# Mutating a minibinder against an ACT domain-containing protein

The surface covered by this binder had three parts: an exposed β-strand edge, a helix beside it, and a largely hydrophobic patch on a neighboring pair of strands. The target was an ACT domain-containing protein from the Bacteroidota/Chlorobiota group, and the binder was a 92-residue miniprotein. All structures and binding effects described here were predicted by computation, and none was measured.

Target sequence: MAKTKRVTYFKTRVEDRPGALLALAQDLKSKELGLIALKGVSQGGHGEILVVAKNADKLREHWNAAGILAEEGTAFLISGTDKTGALVKSLEALKEAGVNIVAIEAVAAGEKFGTVVWVDPADIEKTAQALRVK

Starting binder: DDDDDFDFNIIILNFRASPKNVDSFFEDAKEVISEFLDDNPEPLEVIIKLSPEGKPGKTFEKRFKVKNKEEFEKDFKEFFKEFMKEFFKDDN

Modelled complex:
Amino acid sequence: MAKTKRVTYFKTRVEDRPGALLALAQDLKSKELGLIALKGVSQGGHGEILVVAKNADKLREHWNAAGILAEEGTAFLISGTDKTGALVKSLEALKEAGVNIVAIEAVAAGEKFGTVVWVDPADIEKTAQALRVK
Amino acid sequence: DDDDDFDFNIIILNFRASPKNVDSFFEDAKEVISEFLDDNPEPLEVIIKLSPEGKPGKTFEKRFKVKNKEEFEKDFKEFFKEFMKEFFKDDN
Repeated sequence: MAKTKRVTYFKTRVEDRPGALLALAQDLKSKELGLIALKGVSQGGHGEILVVAKNADKLREHWNAAGILAEEGTAFLISGTDKTGALVKSLEALKEAGVNIVAIEAVAAGEKFGTVVWVDPADIEKTAQALRVK
Repeated sequence: DDDDDFDFNIIILNFRASPKNVDSFFEDAKEVISEFLDDNPEPLEVIIKLSPEGKPGKTFEKRFKVKNKEEFEKDFKEFFKEFMKEFFKDDN
């Protein structure tokens, strides 16, 4: 079966300009936060940067102190190996539980996969139960 | 109880591309991924999604399985050239 974990995501907003993503990535690297996922989205003349870090408390403190923490929430990290269809089984469990998936980003590296799933905030506990997460 | 052993890093870049900004984006993305490779010996997967400006509904996506910087830069450059040919060469 896939392993599933609650993760905390954080959003900041940046001007949509060259170098903004690089500067943020360099800052996150310098704080040694254990970056799990970085998602940059550009639209409408501004950008959003979403980060999932292993050390969520440290990232929260850093972005609060810097005055750039625009949003924080819960997502789920599903990980395992592609060989077993473990991701599909997890997604079927969410469908059966009636969870509304807001966004999903799945990647594979070698034999491993990692998928971040965002759900409606009202469905967070239902998602945790369906995926057998504490 | 292996939750702390997860070493997987994911980089997803969704970018609205135009001839004015795409070279800068290419260089920024290359440097970001280079920074990750220096600190993360585990395999890194990068998803690049380019949405050409002025062509709604069109997305050019590639998934990179990054094991070394030189192969990534080569593959990313090829992807960039292909994108430019597909979406911006037709401006006669």

In the starting model, the binder's first strand paired with the target edge from Ile36 to Ser42. Its first helix lay along target Pro18 to Lys29, while its second strand and N-terminal loop covered the patch around target Val107. Each candidate was made from, and compared with, the best design so far, called the reference. Mutations always refer to the binder.

## Candidate 1: Phe8His/Asp28His/Val32Met

Phe8His/Asp28His/Val32Met ranked worse than the starting design. The complex could not be modelled reliably, so the new contacts were unknown. Binder Phe8 had covered the patch around target Val107 and Phe113, binder Asp28 had hydrogen-bonded to the backbone of target Gly19, and binder Val32 had rested against target Leu21, Leu22 and Ala25. Disturbing any of these could have been responsible.

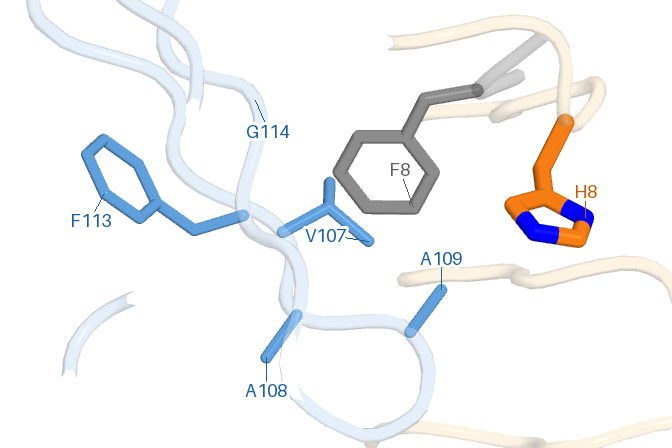
Phe8His, with the old side chain in gray, the new one in orange, and target residues including Val107 and Phe113 in blue. These views use one predicted model apiece and draw its polar contacts as dashes; only those that persist from model to model count as bonds in the text.

## Candidate 2: Glu31Met

Glu31Met left the ranking essentially unchanged and was not kept. Both side chains lay against target Leu22, which suggests that the methylene groups of glutamate already supplied the nonpolar contact available there.

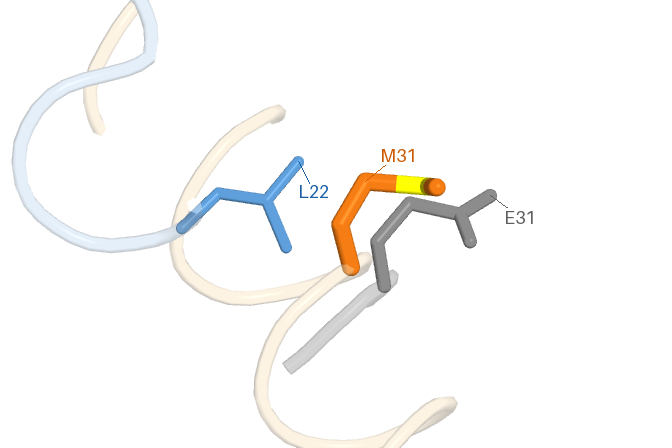
Glu31Met beside target Leu22.

## Candidate 3: Phe8Leu/Glu31Arg

The calculation neither favored nor disfavored Phe8Leu/Glu31Arg, so the starting design stayed. Binder Leu8 left the Val107 patch for target Leu35 and Ala37 and made a backbone hydrogen bond with that leucine, while binder Ile10 lost one with target Leu38. These changes may have offset each other. Binder Arg31 still touched target Leu22 despite the reversed charge.

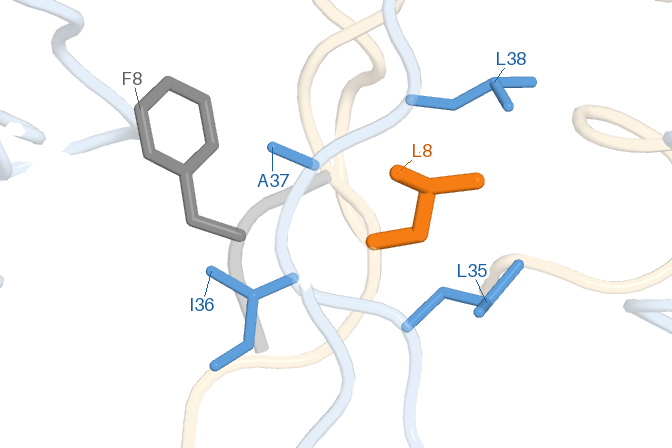
Phe8Leu near target Leu35 to Leu38, with the old binder superimposed on the new pose.

## Candidate 4: Glu45Leu

Glu45Leu ranked better and became the reference. On the binder's second strand, glutamate had leaned against target Val107 and Ala108 and hydrogen-bonded to the backbone of target Ala108 and Ala109. Leucine gave up those bonds and settled against target Val107 and Ala109. Partly burying a carboxylate is costly, so a hydrocarbon side chain probably suited this nonpolar patch better.

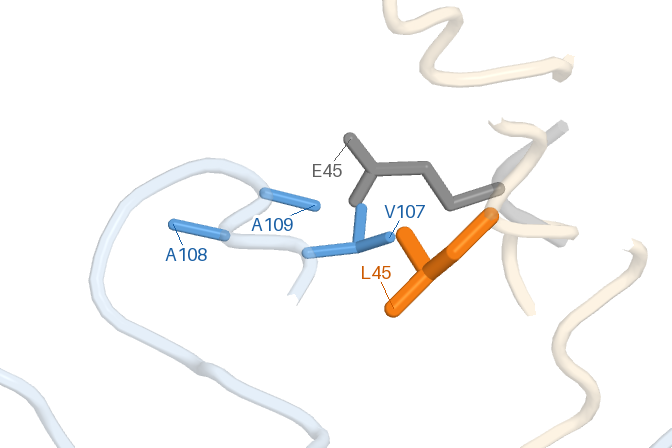
Glu45Leu with target Val107, Ala108 and Ala109.

## Candidate 5: Ile10Phe/Leu13His/Lys49Asn

Ile10Phe/Leu13His/Lys49Asn was strongly disfavored by the calculation and gave no dependable model of the complex. In the reference, binder Ile10 had paired with the backbone of target Ile36 and Leu38 while touching target Gly114. Binder Leu13 had met target Leu21, and binder Lys49 had formed a salt bridge with target Glu105. Extra bulk or polarity in the pairing strand was a plausible cause, but no mutation was tested alone.

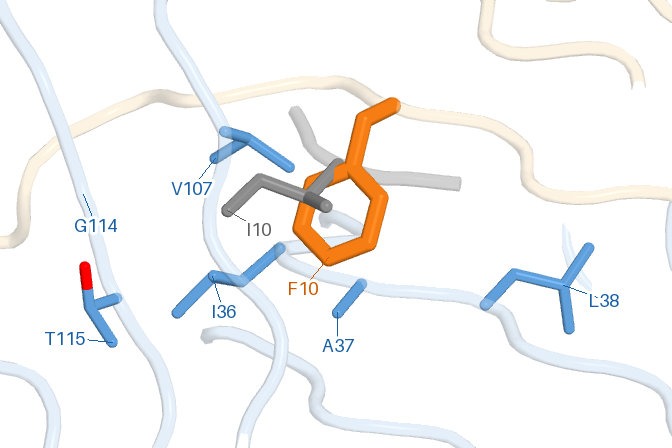
Ile10Phe among target residues including Ile36, Leu38 and Gly114.

## Candidate 6: Phe8Leu/Asp28Glu/Ile47Asn

The calculation favored Phe8Leu/Asp28Glu/Ile47Asn, and all three mutations were carried forward. Binder Asp28 had hydrogen-bonded only to target Gly19, whereas the longer Glu28 reached the target backbone from Gly19 through Leu22. The first turn of a helix exposes amide groups that suit a carboxylate, so this cap may explain the gain, although it was not isolated.

Binder Leu8 only grazed the target where phenylalanine had contacted target Ser79 and Gly114. Binder Asn47 kept the contact with target Val107, and the salt bridge from binder Lys49 disappeared.

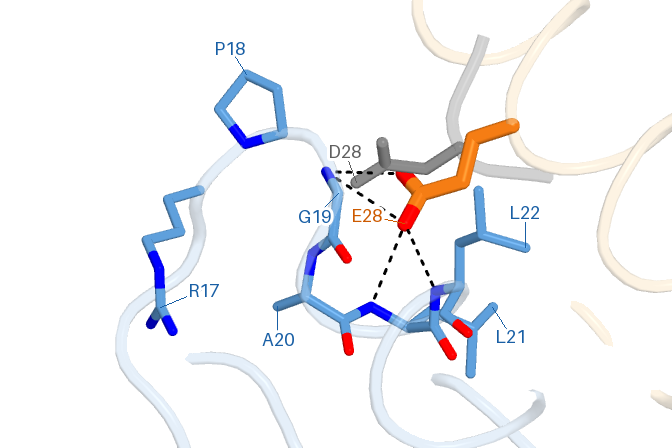
Asp28Glu alongside target Arg17 to Leu22.

## Candidate 7: Asn14Gln/Lys65Tyr

Asn14Gln/Lys65Tyr ranked about level with the reference and was set aside. Binder Gln14 preserved the backbone pairing with target Gly40 and Ser42. On the binder's third strand, Tyr65 extended the lysine's contact with target Ala109 to Gly110 and Lys112. Binder Phe6 and Phe36 lost contacts elsewhere, so gains and losses may have cancelled.

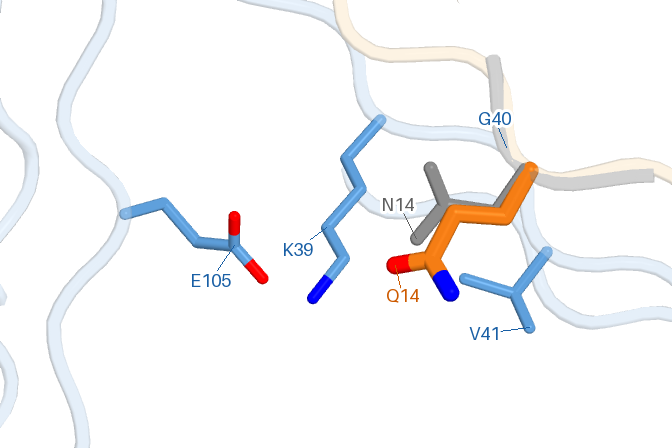
Asn14Gln with target Lys39, Gly40, Val41 and Glu105.

## Candidate 8: Asn9Val/Leu13Ile

With Asn9Val/Leu13Ile the design ranked better, making this the new reference. Binder Val9 rested against target Leu35, which asparagine had only skimmed, and binder Ile13 retained the contact with target Leu21. Farther along the strand, binder Arg16 gained a hydrogen bond to target Ser42. Both new residues were β-branched, a shape that favors strands, so they may have steadied the pairing edge as well as adding nonpolar contact.

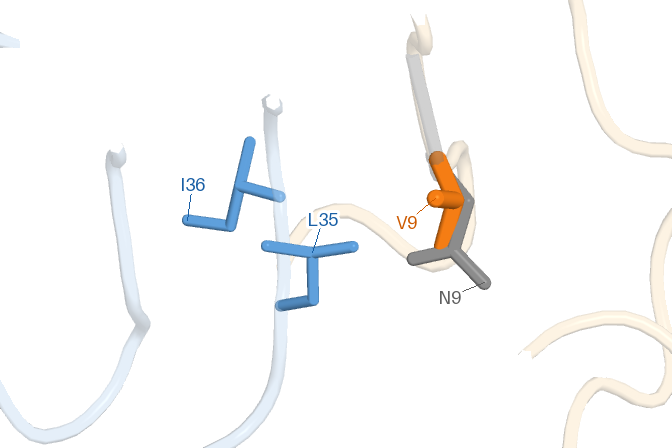
Asn9Val next to target Leu35 and Ile36.

## Candidate 9: Glu35Thr

Glu35Thr made no appreciable difference to the ranking and was not adopted. On the binder's helix, threonine stayed against target Gln26 and Lys29 but lost the hydrogen bond to the former and the salt bridge to the latter. Surface polar interactions compete with water, which may be why these were dispensable here.

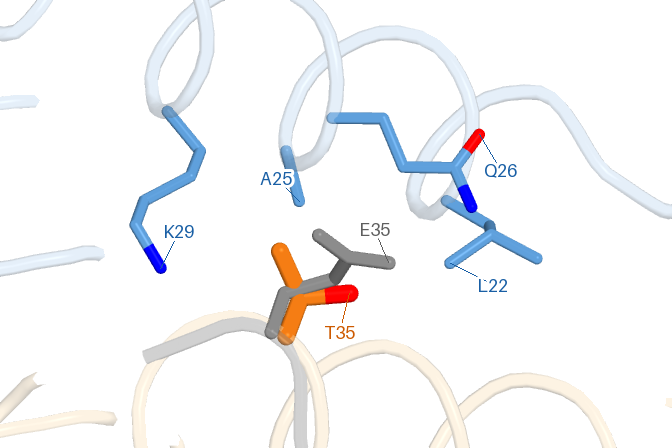
Glu35Thr facing target Leu22, Ala25, Gln26 and Lys29.

## Candidate 10: Ile12Leu/Ile13Leu

Ile12Leu/Ile13Leu roughly tied with the reference, which was retained. Binder Leu12 kept the backbone bonds to target Leu38 and Gly40 and the contacts with target Lys39, Glu105 and Val107. Binder Leu13 still met target Leu21. Either isomer seemed adequate, which argued against a need for β-branching at these positions.

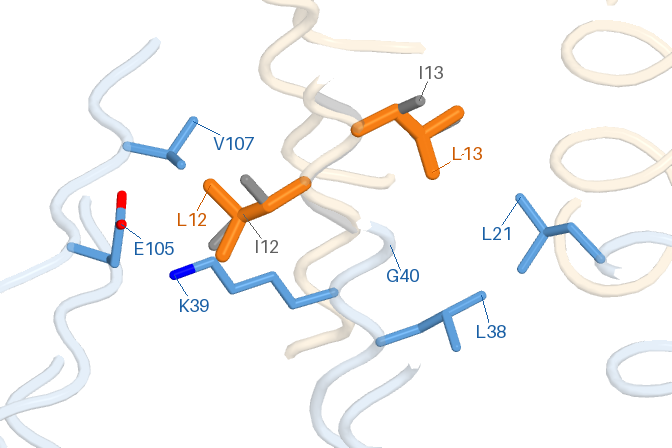
Ile12Leu/Ile13Leu with target residues including Leu21, Lys39 and Val107.

## Candidate 11: Glu31Ala/Glu35Lys/Leu45Phe

The calculation disfavored Glu31Ala/Glu35Lys/Leu45Phe. Binder Ala31 still reached target Leu22, but binder Lys35 replaced a salt bridge to target Lys29 with a like charge. Binder Phe45 contacted target Val107 to Ala109, giving up the leucine's contacts with target Lys112 and Phe113. Charge repulsion or a poorer fit of the ring could each have contributed.

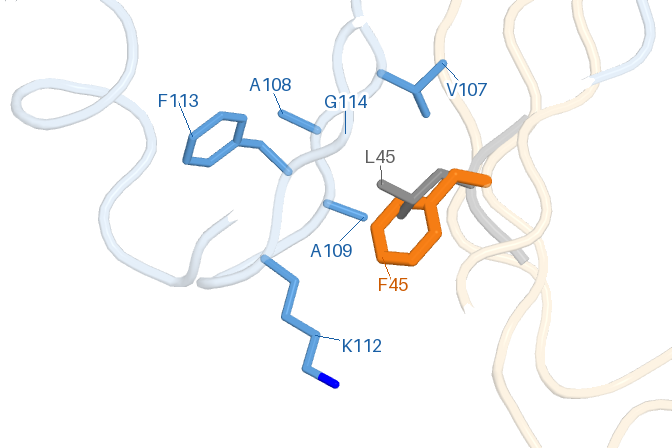
Leu45Phe over target Val107 to Ala109 and Lys112 to Gly114.

## Candidate 12: Asn21Tyr/Asp39Gly/Lys65Tyr

Asn21Tyr/Asp39Gly/Lys65Tyr ranked better and took over as the reference. In a binder loop, Tyr21 lay against target Pro18, where asparagine had made no lasting contact. Aromatic rings often stack well on proline. Binder Tyr65 again spread from target Ala109 to Gly110 and Lys112.

Binder Gly39 gave up the salt bridge to target Lys29, but binder Asp38 formed one instead. Nearby, binder Asn40 bonded to the backbone of target Leu35 and binder Phe36 reached target Leu38. The benefit could have come from either tyrosine or from this adjustment at the helix end.

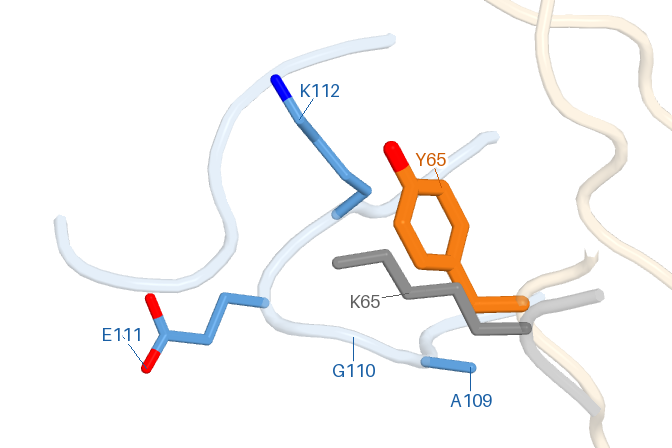
Lys65Tyr beside target Ala109 to Lys112.

## Candidate 13: Ile11Trp/Val46Trp/Tyr65Leu

Ile11Trp/Val46Trp/Tyr65Leu ranked far worse, and the binder could not be placed with confidence. Binder Ile11 and Val46 had only brushed target Leu38 and Val107, respectively. Large tryptophans at these strand positions may have disrupted the binder's own packing. Removing the tyrosine that covered target Ala109, Gly110 and Lys112 may also have mattered.

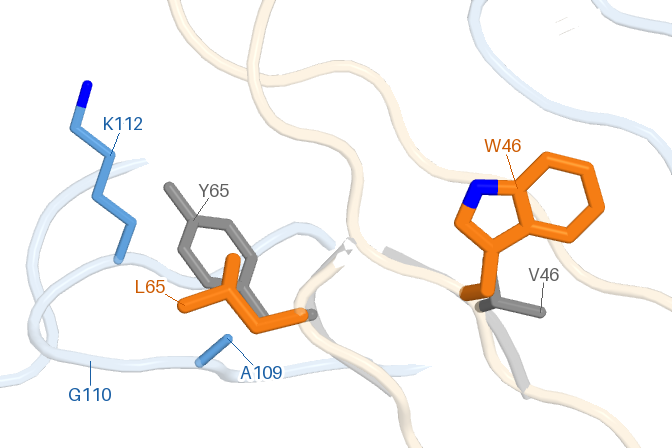
Tyr65Leu and Val46Trp with target Ala109, Gly110 and Lys112.

## Candidate 14: Asn14Gln

On its own, Asn14Gln was disfavored by the calculation. Glutamine kept the backbone bonds to target Gly40 and Ser42 and the contact with target Val41, so its own contacts did not explain the result. Binder Arg16, Asp38 and Asn40 lost their polar links to the target, perhaps because the longer side chain shifted the binder slightly.

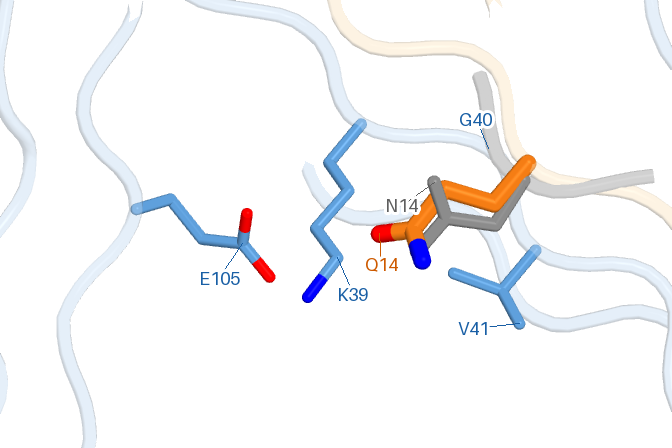
Asn14Gln near target Lys39 to Val41 and Glu105.

## Candidate 15: Asn14Gln/Val32Ile/Asp38Glu

Asn14Gln/Val32Ile/Asp38Glu ranked worse than the reference. Binder Gln14 stayed paired with the target strand, and binder Ile32 added a contact with target Ala25. Binder Glu38 exchanged the salt bridge to target Lys29 for a backbone hydrogen bond, and binder Ile13 lost touch with target Leu21. Since Asn14Gln alone had been unfavorable, the other two mutations were not necessarily at fault.

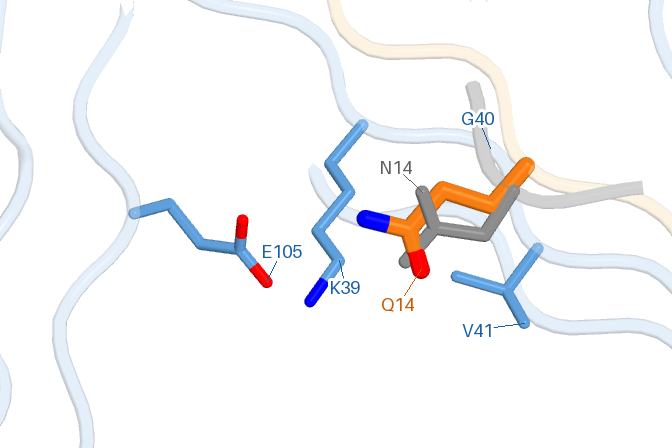
The Asn14Gln site with target Lys39, Gly40, Val41 and Glu105.

## Candidate 16: Ile11Leu/Glu35Thr

The calculation disfavored Ile11Leu/Glu35Thr. Binder Leu11, like isoleucine, hardly engaged the target. Binder Thr35 touched target Ala25, Gln26 and Lys29 but could not form the salt bridge. Glu35Thr had been neutral earlier, so either Ile11Leu carried the cost or the bridge mattered more once binder Asp39 was gone.

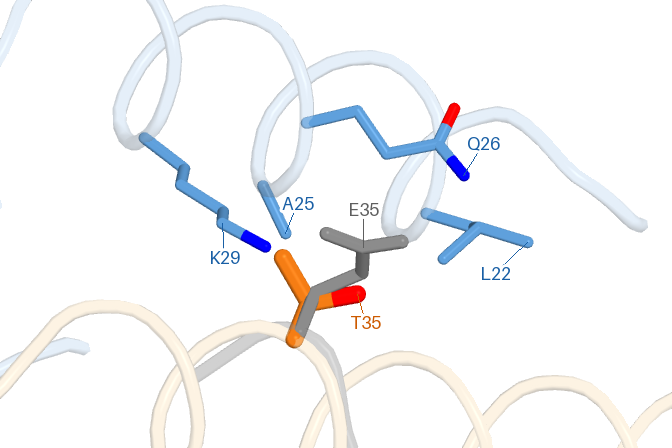
Glu35Thr along the target helix at Leu22, Ala25, Gln26 and Lys29.

## Candidate 17: Asp7Val

Asp7Val ranked much worse. In the binder's N-terminal loop, aspartate had made only glancing contact with target Lys112, and valine made none that persisted, a difference too small to explain the drop. Binder Glu42 lost a salt bridge with target Lys54, and binder Arg16 and Asn40 lost hydrogen bonds. The aspartate may have shaped the loop or complemented the target's nearby lysines.

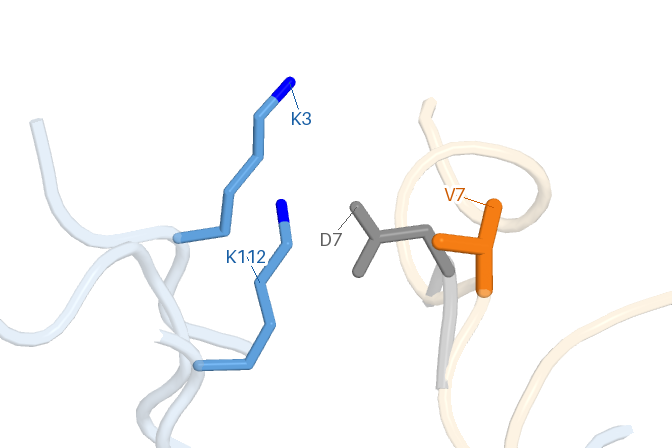
Asp7Val with target Lys3 and Lys112.

## Candidate 18: Asp7Val/Asp91Ile

Asp7Val/Asp91Ile was heavily disfavored by the calculation. Neither binder Val7 nor position 91, on the binder's second helix, stayed in contact with the target. The links from binder Asn40 and Glu42 were lost again, and Asp7Val alone was probably enough to account for the outcome.

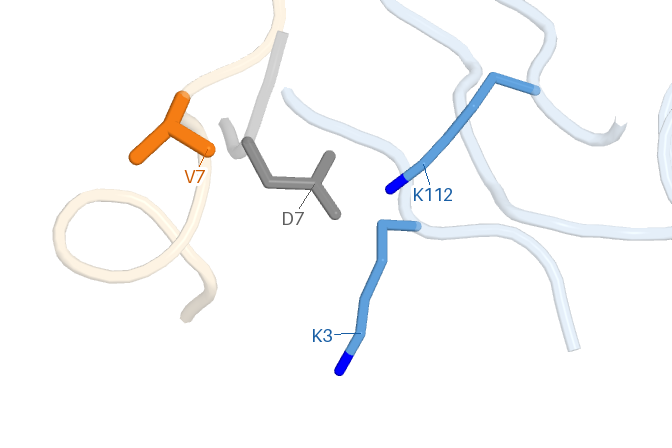
The Asp7Val site near target Lys3 and Lys112.

## The final design and what this target wants

Candidate 12 was the best design overall, ranking far better than the start and giving a confidently predicted interface. It carried Phe8Leu/Asn9Val/Leu13Ile/Asn21Tyr/Asp28Glu/Asp39Gly/Glu45Leu/Ile47Asn/Lys65Tyr.

Final binder: DDDDDFDLVIIIINFRASPKYVDSFFEEAKEVISEFLDGNPEPLLVNIKLSPEGKPGKTFEKRFYVKNKEEFEKDFKEFFKEFMKEFFKDDN

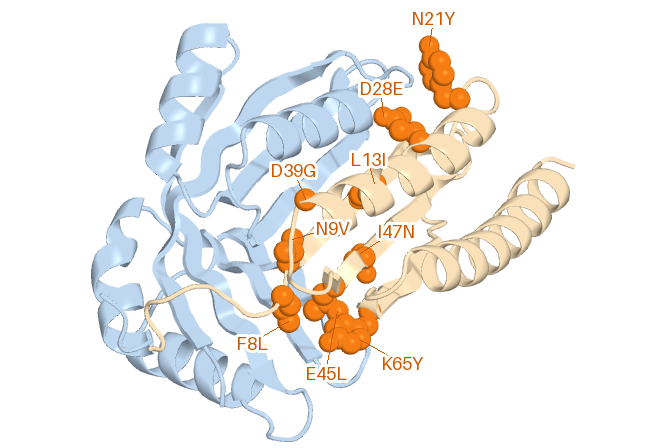
The final complex, with the target in pale blue, the binder in pale orange, and side chains that differ from the start as orange spheres.

The predictions favored a binder strand paired through positions 10, 12 and 14 with target Ile36 to Ser42, with aliphatic side chains at binder positions 9, 10, 12 and 13 and asparagine at 14. On the patch around target Val107, leucine at binder position 45 gave the only gain traced to a single mutation.

Other features were favored in combination. These were binder Glu28 capping the target helix, binder Tyr21 against target Pro18, and binder Tyr65 over the turn at target Gly110. The best design also kept nonpolar binder Val32 and Phe36 against the target helix and acidic side chains near target Lys29, whereas binder position 31 was tolerant.

The predictions argued most directly against valine in place of binder Asp7 and glutamine in place of binder Asn14. With less certainty, they discouraged bulky aromatics at binder positions 10, 11 and 46, histidine at 13, and a positive charge facing target Lys29.